The target was the transcriptional coactivator p15 (PC4) C-terminal domain-containing protein from Lacibacter.

Target sequence: MSSNSFHIMVETKTKGKFRMEVEHYYSSAQVERFKIKGKNDRYILMEKRLDLKRQPWKVTKVDINTSNYQEAAMALRDMQDAIDSYLNQKGNKKEP

Starting nanobody, numbered sequentially along the chain: EVQLVESGGGLVQAGGSLRLSCVASGIFFHLFLNAWYRQPPGNERDWVATIWNRHTKYADSVKGRFTVSRDNAKNTLYLQMNSLEPEDTATYYCWDLSFLIWGQGTLVTVSS

Modelled complex:
Amino acid sequence: MSSNSFHIMVETKTKGKFRMEVEHYYSSAQVERFKIKGKNDRYILMEKRLDLKRQPWKVTKVDINTSNYQEAAMALRDMQDAIDSYLNQKGNKKEP
Amino acid sequence: EVQLVESGGGLVQAGGSLRLSCVASGIFFHLFLNAWYRQPPGNERDWVATIWNRHTKYADSVKGRFTVSRDNAKNTLYLQMNSLEPEDTATYYCWDLSFLIWGQGTLVTVSS
Repeated sequence: MSSNSFHIMVETKTKGKFRMEVEHYYSSAQVERFKIKGKNDRYILMEKRLDLKRQPWKVTKVDINTSNYQEAAMALRDMQDAIDSYLNQKGNKKEP
Repeated sequence: EVQLVESGGGLVQAGGSLRLSCVASGIFFHLFLNAWYRQPPGNERDWVATIWNRHTKYADSVKGRFTVSRDNAKNTLYLQMNSLEPEDTATYYCWDLSFLIWGQGTLVTVSS
């Protein structure tokens, strides 16, 4: 049985590569939810709607302590892409 | 589909005021954390202000002159700009964290 947790690599131009642990904590026919763990017990929550082809991702929680939202936006998108790549390699999910 | 549409830009004399609006549309769209940015002609996009819950934060260059607010019932973000200066000339963009999307922008030109 596969684990509900996995790692992704997020690379930025200004801060280099970060390895982050991701927990796939909810799965249904319509939505999957992920917790992405950061430093100092901070985390990000995201969900992906499986019944949408456009804009399937939504950030539902992020720590507000960052003041650089442009860099944060790029990193959040990279995390979504990394999770999508992981799921595609597993071959577990069909797009609706 | 979720979209952001800015409006309220235009030509105004220095010392004047403008109020920008950003309307969020989409069945499941609820504003959570939003920001205004601006892009002066020939320059990169600069952060202006952020609002989330009851918290606001501003770039030093606009503190005391600009106020960000929102009306959750209308899914609309506002930027009240007072005491405008020619250096405030830029295309203003709203931004949404939840969907990582930008609006199309609205041009503000401040003449001396």

Every structure and binding outcome described here was predicted by computation, and none was measured.

The first trial, L97G/S98A/L100R in CDR3, was predicted to bind far worse than the starting design. Originally, L97 and L100 had packed against target V62, A73, L76 and R77, while S98 hydrogen-bonded to the backbone of target V59. The variant could not be placed reliably. It lacked both leucines and the serine hydroxyl and brought a positive charge near target R77, but these effects could not be separated.

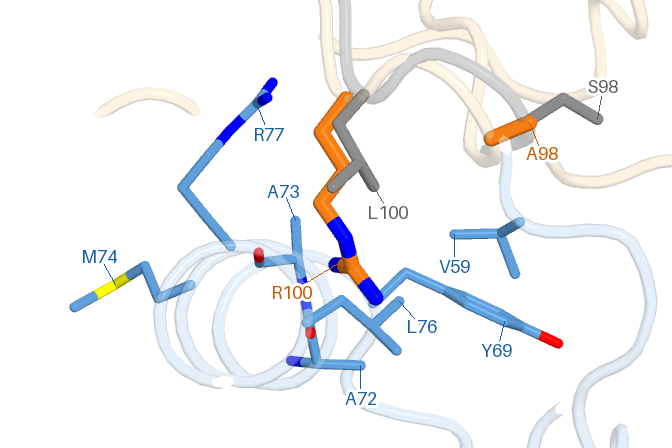
L100R and S98A, overlaid on the earlier pose near target V59, A73 and R77, with old side chains gray, new ones orange and target residues blue. Each close-up shows one of several predicted models, with close polar atoms joined by dashes; only those that persist from model to model count as bonds in the text.

L100Q alone was predicted to be neutral, leaving the starting design as the current lead. Glutamine kept the packing on target L76 and the backbone hydrogen bond to R77, and exchanged packing on A73 and R77 for a hydrogen bond to Q80. The polar contact may have offset the lost packing.

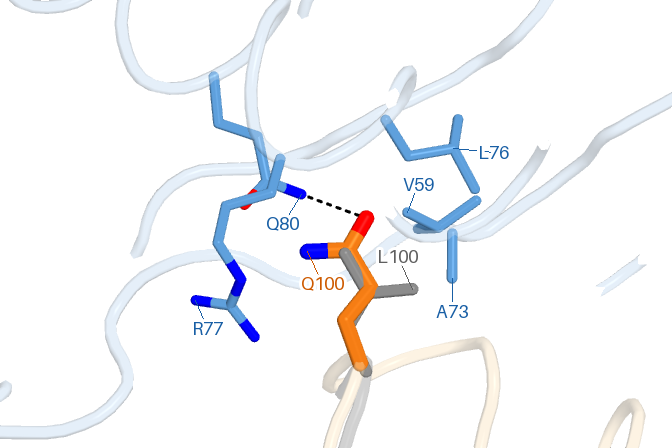
L100Q beside target L76, R77 and Q80.

T50K/L97N/L100Y was expected to reduce affinity sharply. T50 in CDR2 had rested against target Y69, and the leucines had supplied nonpolar contacts in CDR3. No dependable pose emerged, so the added charge, polarity and bulk all remained possible causes.

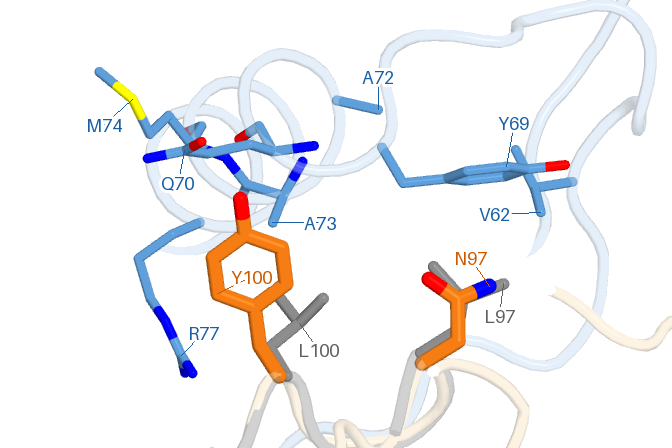
L100Y and L97N, overlaid on the earlier pose near target V62, A73 and R77.

H30D/W52K/L100Q was predicted to bind better and became the current lead. In CDR1, D30 grazed target K58, a suitable partner for an acid, whereas histidine had made no lasting contact. In CDR2, K52 replaced the tryptophan's packing on target I64 with a hydrogen bond to the V62 backbone. Q100 packed against and hydrogen-bonded to target R77, and the backbone of binder F28 gained a bond to target K58. Since L100Q alone had been neutral, the gain probably required at least one of the other mutations.

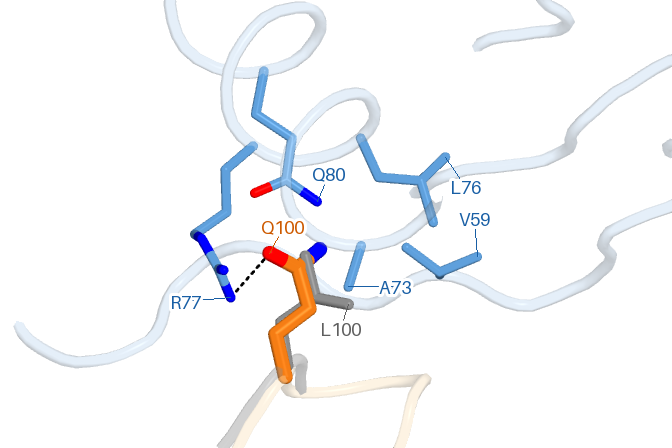
L100Q among target A73, L76, R77 and Q80.

A large drop in affinity was predicted for F99H. This CDR3 phenylalanine had packed against target K58, but histidine only brushed W57 and R77, and the bond from binder F28 to target K58 disappeared. The smaller, more polar ring was probably a poor partner for the lysine's hydrocarbon stem.

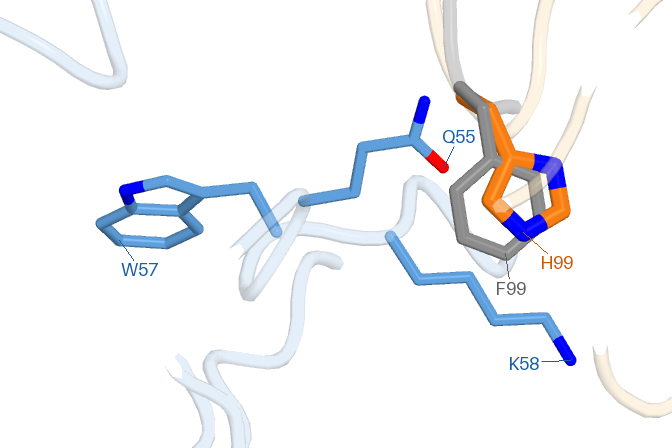
F99H near target Q55, W57 and K58.

F99Y was expected neither to help nor to hurt, and was not retained. Tyrosine packed on target K58 as phenylalanine had, suggesting that the six-membered ring mattered and that an added hydroxyl was tolerated.

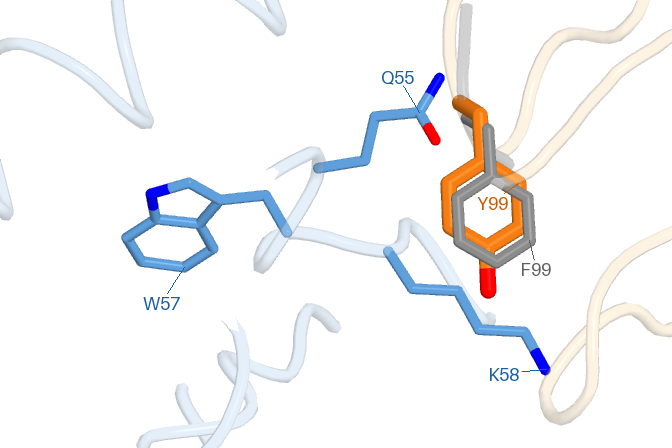
F99Y near target Q55, W57 and K58.

F32N, in CDR1, was predicted to be strongly deleterious. Phenylalanine had lain across target T60, K61 and V62, whereas asparagine made only glancing contact with V59 and T60. Binder framework residues Y37 and W47 found new contacts with target Y69 and S67, but these apparently could not replace a broad ring covering the strand.

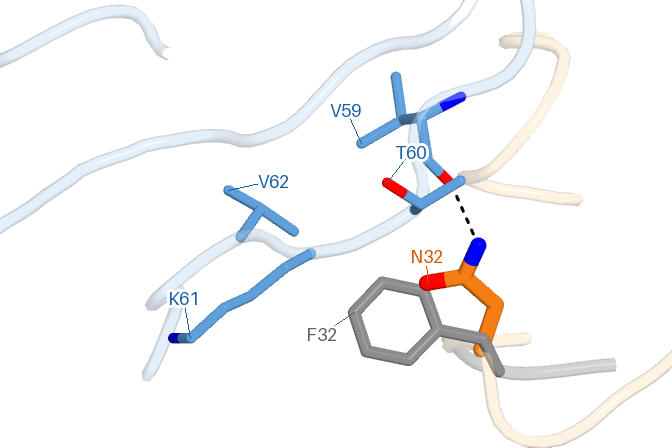
F32N beside target V59, T60, K61 and V62.

K52I was predicted to diminish binding. Lysine had hydrogen-bonded to the backbone of target V62, which an isoleucine side chain cannot do, and the replacement made no persistent contact. Binder L97 and W102 also lost their packing on target A73 and Q70. A long hydrogen-bond donor thus seemed to suit this position better than a shorter nonpolar group.

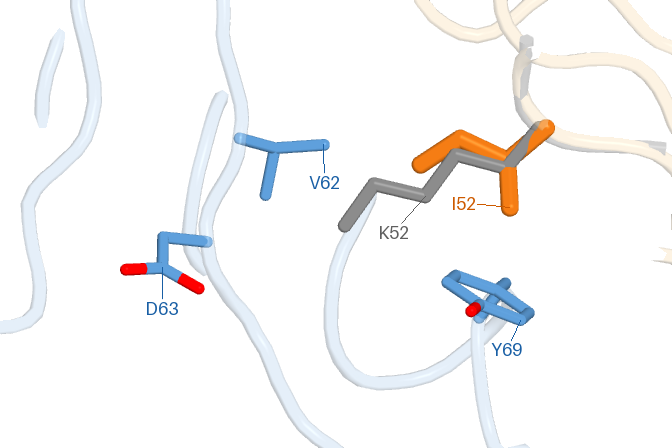
K52I near target V62, D63 and Y69.

D30Q/F32S/Q100E was expected to hurt binding severely. It removed the charge near target K58, the ring covering T60 to V62 and the amide bonded to R77, and yielded no reliable pose. Given the result for F32N, losing the ring was a plausible cause, although the other mutations may have contributed.

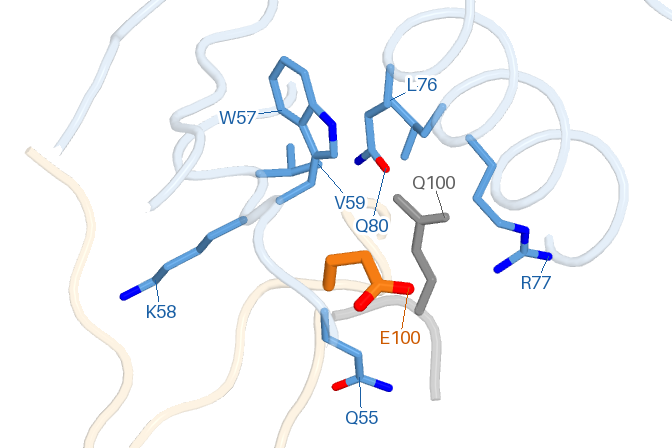
Q100E near target L76, R77 and Q80.

Q100N left predicted binding essentially unchanged, and glutamine was kept. The shorter amide gave up the hydrogen bond and packing with target R77 and settled against A73 instead. With leucine, glutamine and asparagine all tolerated, no single side-chain contact at position 100 appeared indispensable.

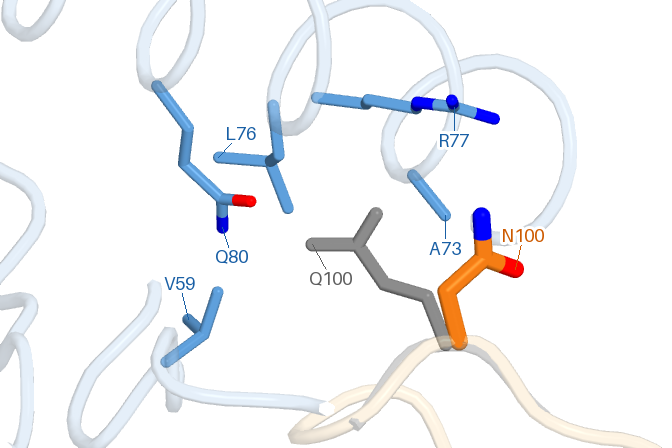
Q100N near target A73 and R77.

With W95L, the nanobody was predicted to bind much worse. This CDR3 tryptophan had packed on Y69 and A73 of the target helix, and without it the complex could not be modelled with confidence. Leucine is also hydrophobic, so the size or flat aromatic face of the indole was probably what the site required.

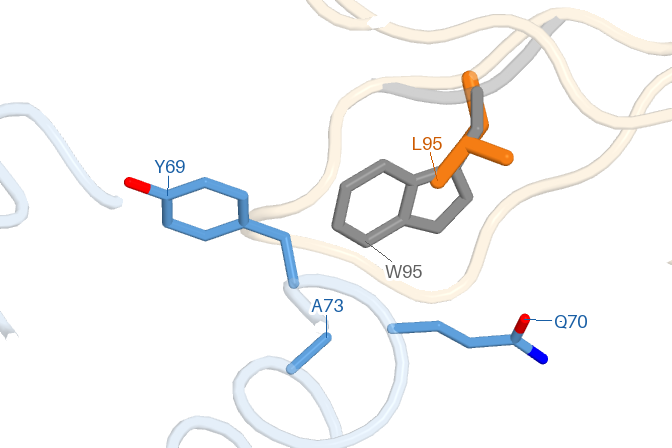
W95L, overlaid on the earlier pose beside target Y69, Q70 and A73.

L97D was predicted to diminish binding greatly. In the current lead, L97 contacted target V62, A73 and L76, a nonpolar patch spanning loop and helix. The variant had no trustworthy pose, consistent with the cost of burying a carboxylate among groups that cannot hydrogen-bond to it.

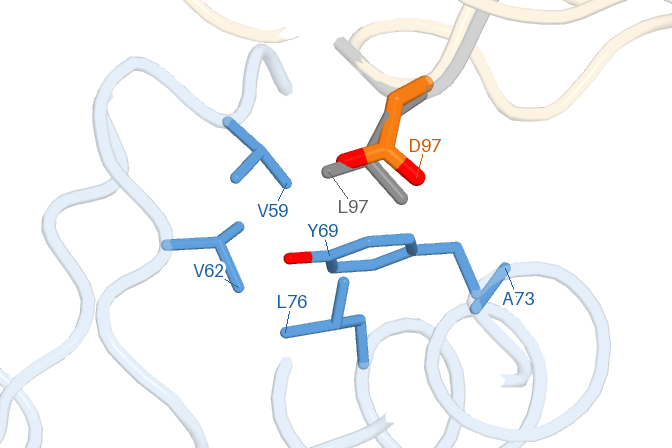
L97D, overlaid on the earlier pose near target V62, A73 and L76.

F28A, in CDR1, was expected to enhance affinity and was carried forward. Phenylalanine had packed on target R49 and bonded through its backbone to K58, whereas alanine made no stable contact. The lost contacts did not explain the gain, though a smaller residue may have let the loop settle more comfortably.

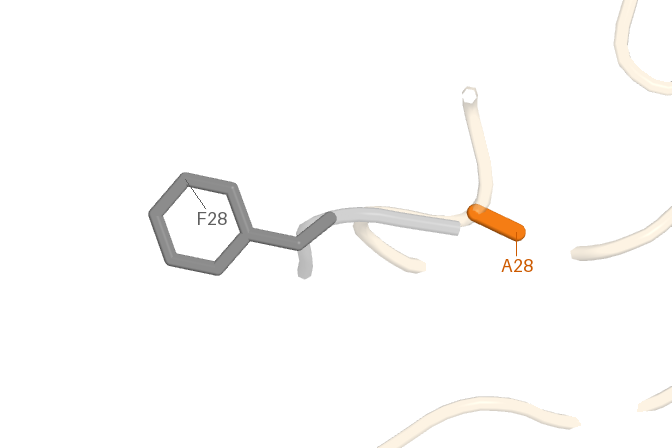
F28A, with the old binder overlaid on the new pose and no target residue close enough to draw.

N34M, also in CDR1, was predicted to be beneficial and joined the current lead. Neither side chain made steady contact with the target. However, binder Y37 gained a hydrogen bond to target Q70 and binder W47 packed on S67 and Y69, while binder L97 lost contact with A73. The effect was presumably indirect, perhaps through altered packing within the nanobody.

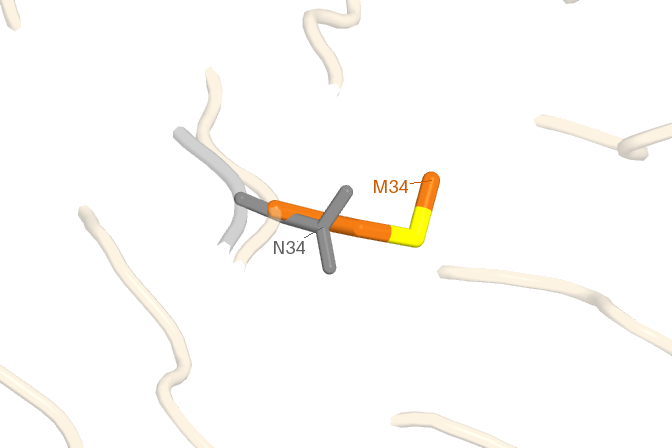
N34M, with no target residue close enough to draw.

For D30E/S98A/F99T, the prediction was far worse binding. D30 had lightly touched target K58, S98 had bonded to V59, and F99 had packed on Q55 and K58. The variant could not be positioned with any certainty. Losing the hydroxyl at 98 or the ring at 99 could each have weakened the hold on this strand, but no mutation could be singled out.

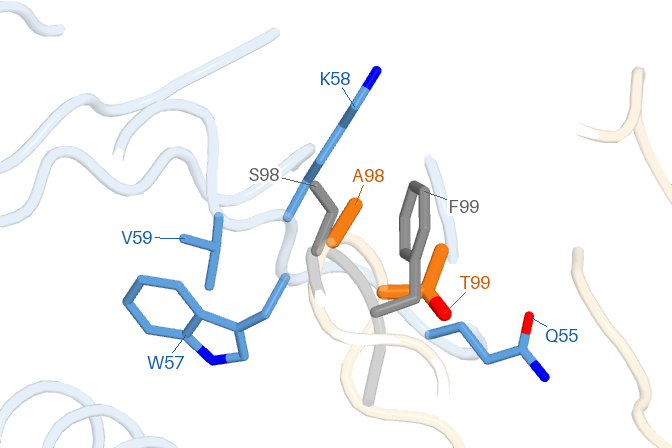
S98A and F99T near target Q55, K58 and V59.

S98K was expected to reduce affinity substantially. Lysine preserved the backbone-to-backbone hydrogen bond with target V59 and packed on K58, but lost the bond from the serine hydroxyl to the V59 backbone. Binder F32 came away from target K61 and V62, and binder L33 from Y69, while new framework contacts included a salt bridge from binder E44 to target K13. The long, charged side chain may have displaced the nanobody from a site suited to a small hydroxyl.

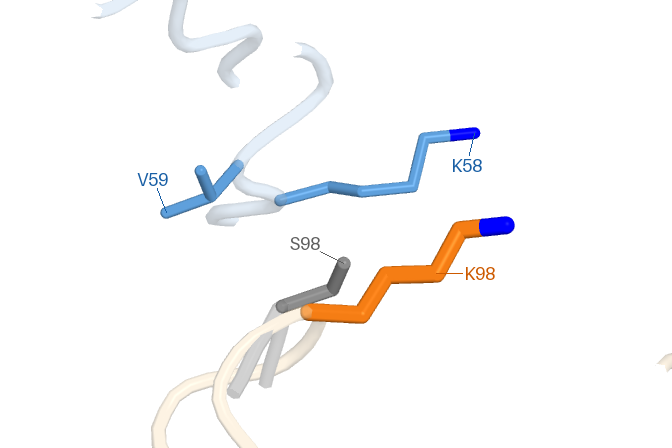
S98K beside target K58 and V59.

The best design overall therefore carried F28A/H30D/N34M/W52K/L100Q. It was predicted to bind far better than the starting nanobody, with moderate confidence in the modelled interface.

Final sequence: EVQLVESGGGLVQAGGSLRLSCVASGIAFDLFLMAWYRQPPGNERDWVATIKNRHTKYADSVKGRFTVSRDNAKNTLYLQMNSLEPEDTATYYCWDLSFQIWGQGTLVTVSS

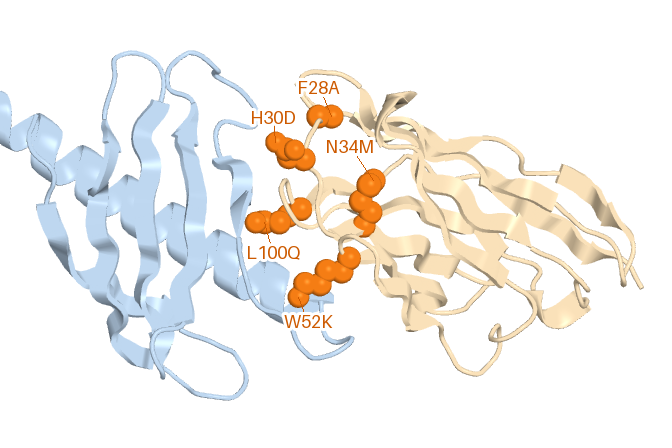
The final complex, with the target pale blue, the binder pale orange and side chains that differ from the start shown as orange spheres.

Taken together, the predictions favored a binder that held both the target's K58 to V62 stretch and the helix running from Y69 to R77. Along the first, they favored a broad aromatic at binder position 32, serine at 98 to bond with the target V59 backbone, and phenylalanine or tyrosine at 99 against target K58. On the helix, they favored tryptophan at 95 over target Y69 and A73, and a nonpolar residue such as leucine at 97, which finally lay between target I64 and L76. Binder L33, Y37, W47, T50 and W102 surrounded target Y69 and Q70, although none was tested individually.

Position 100 accepted leucine or either amide. Lysine was preferred to isoleucine at 52, although its hydrogen bond did not persist in the final model, and alanine at 28 and methionine at 34 were favored without making steady contact with the target. The changes to avoid, according to the predictions, were smaller replacements for the aromatics at 32, 95 and 99, an acid at 97, and a long, charged side chain at 98.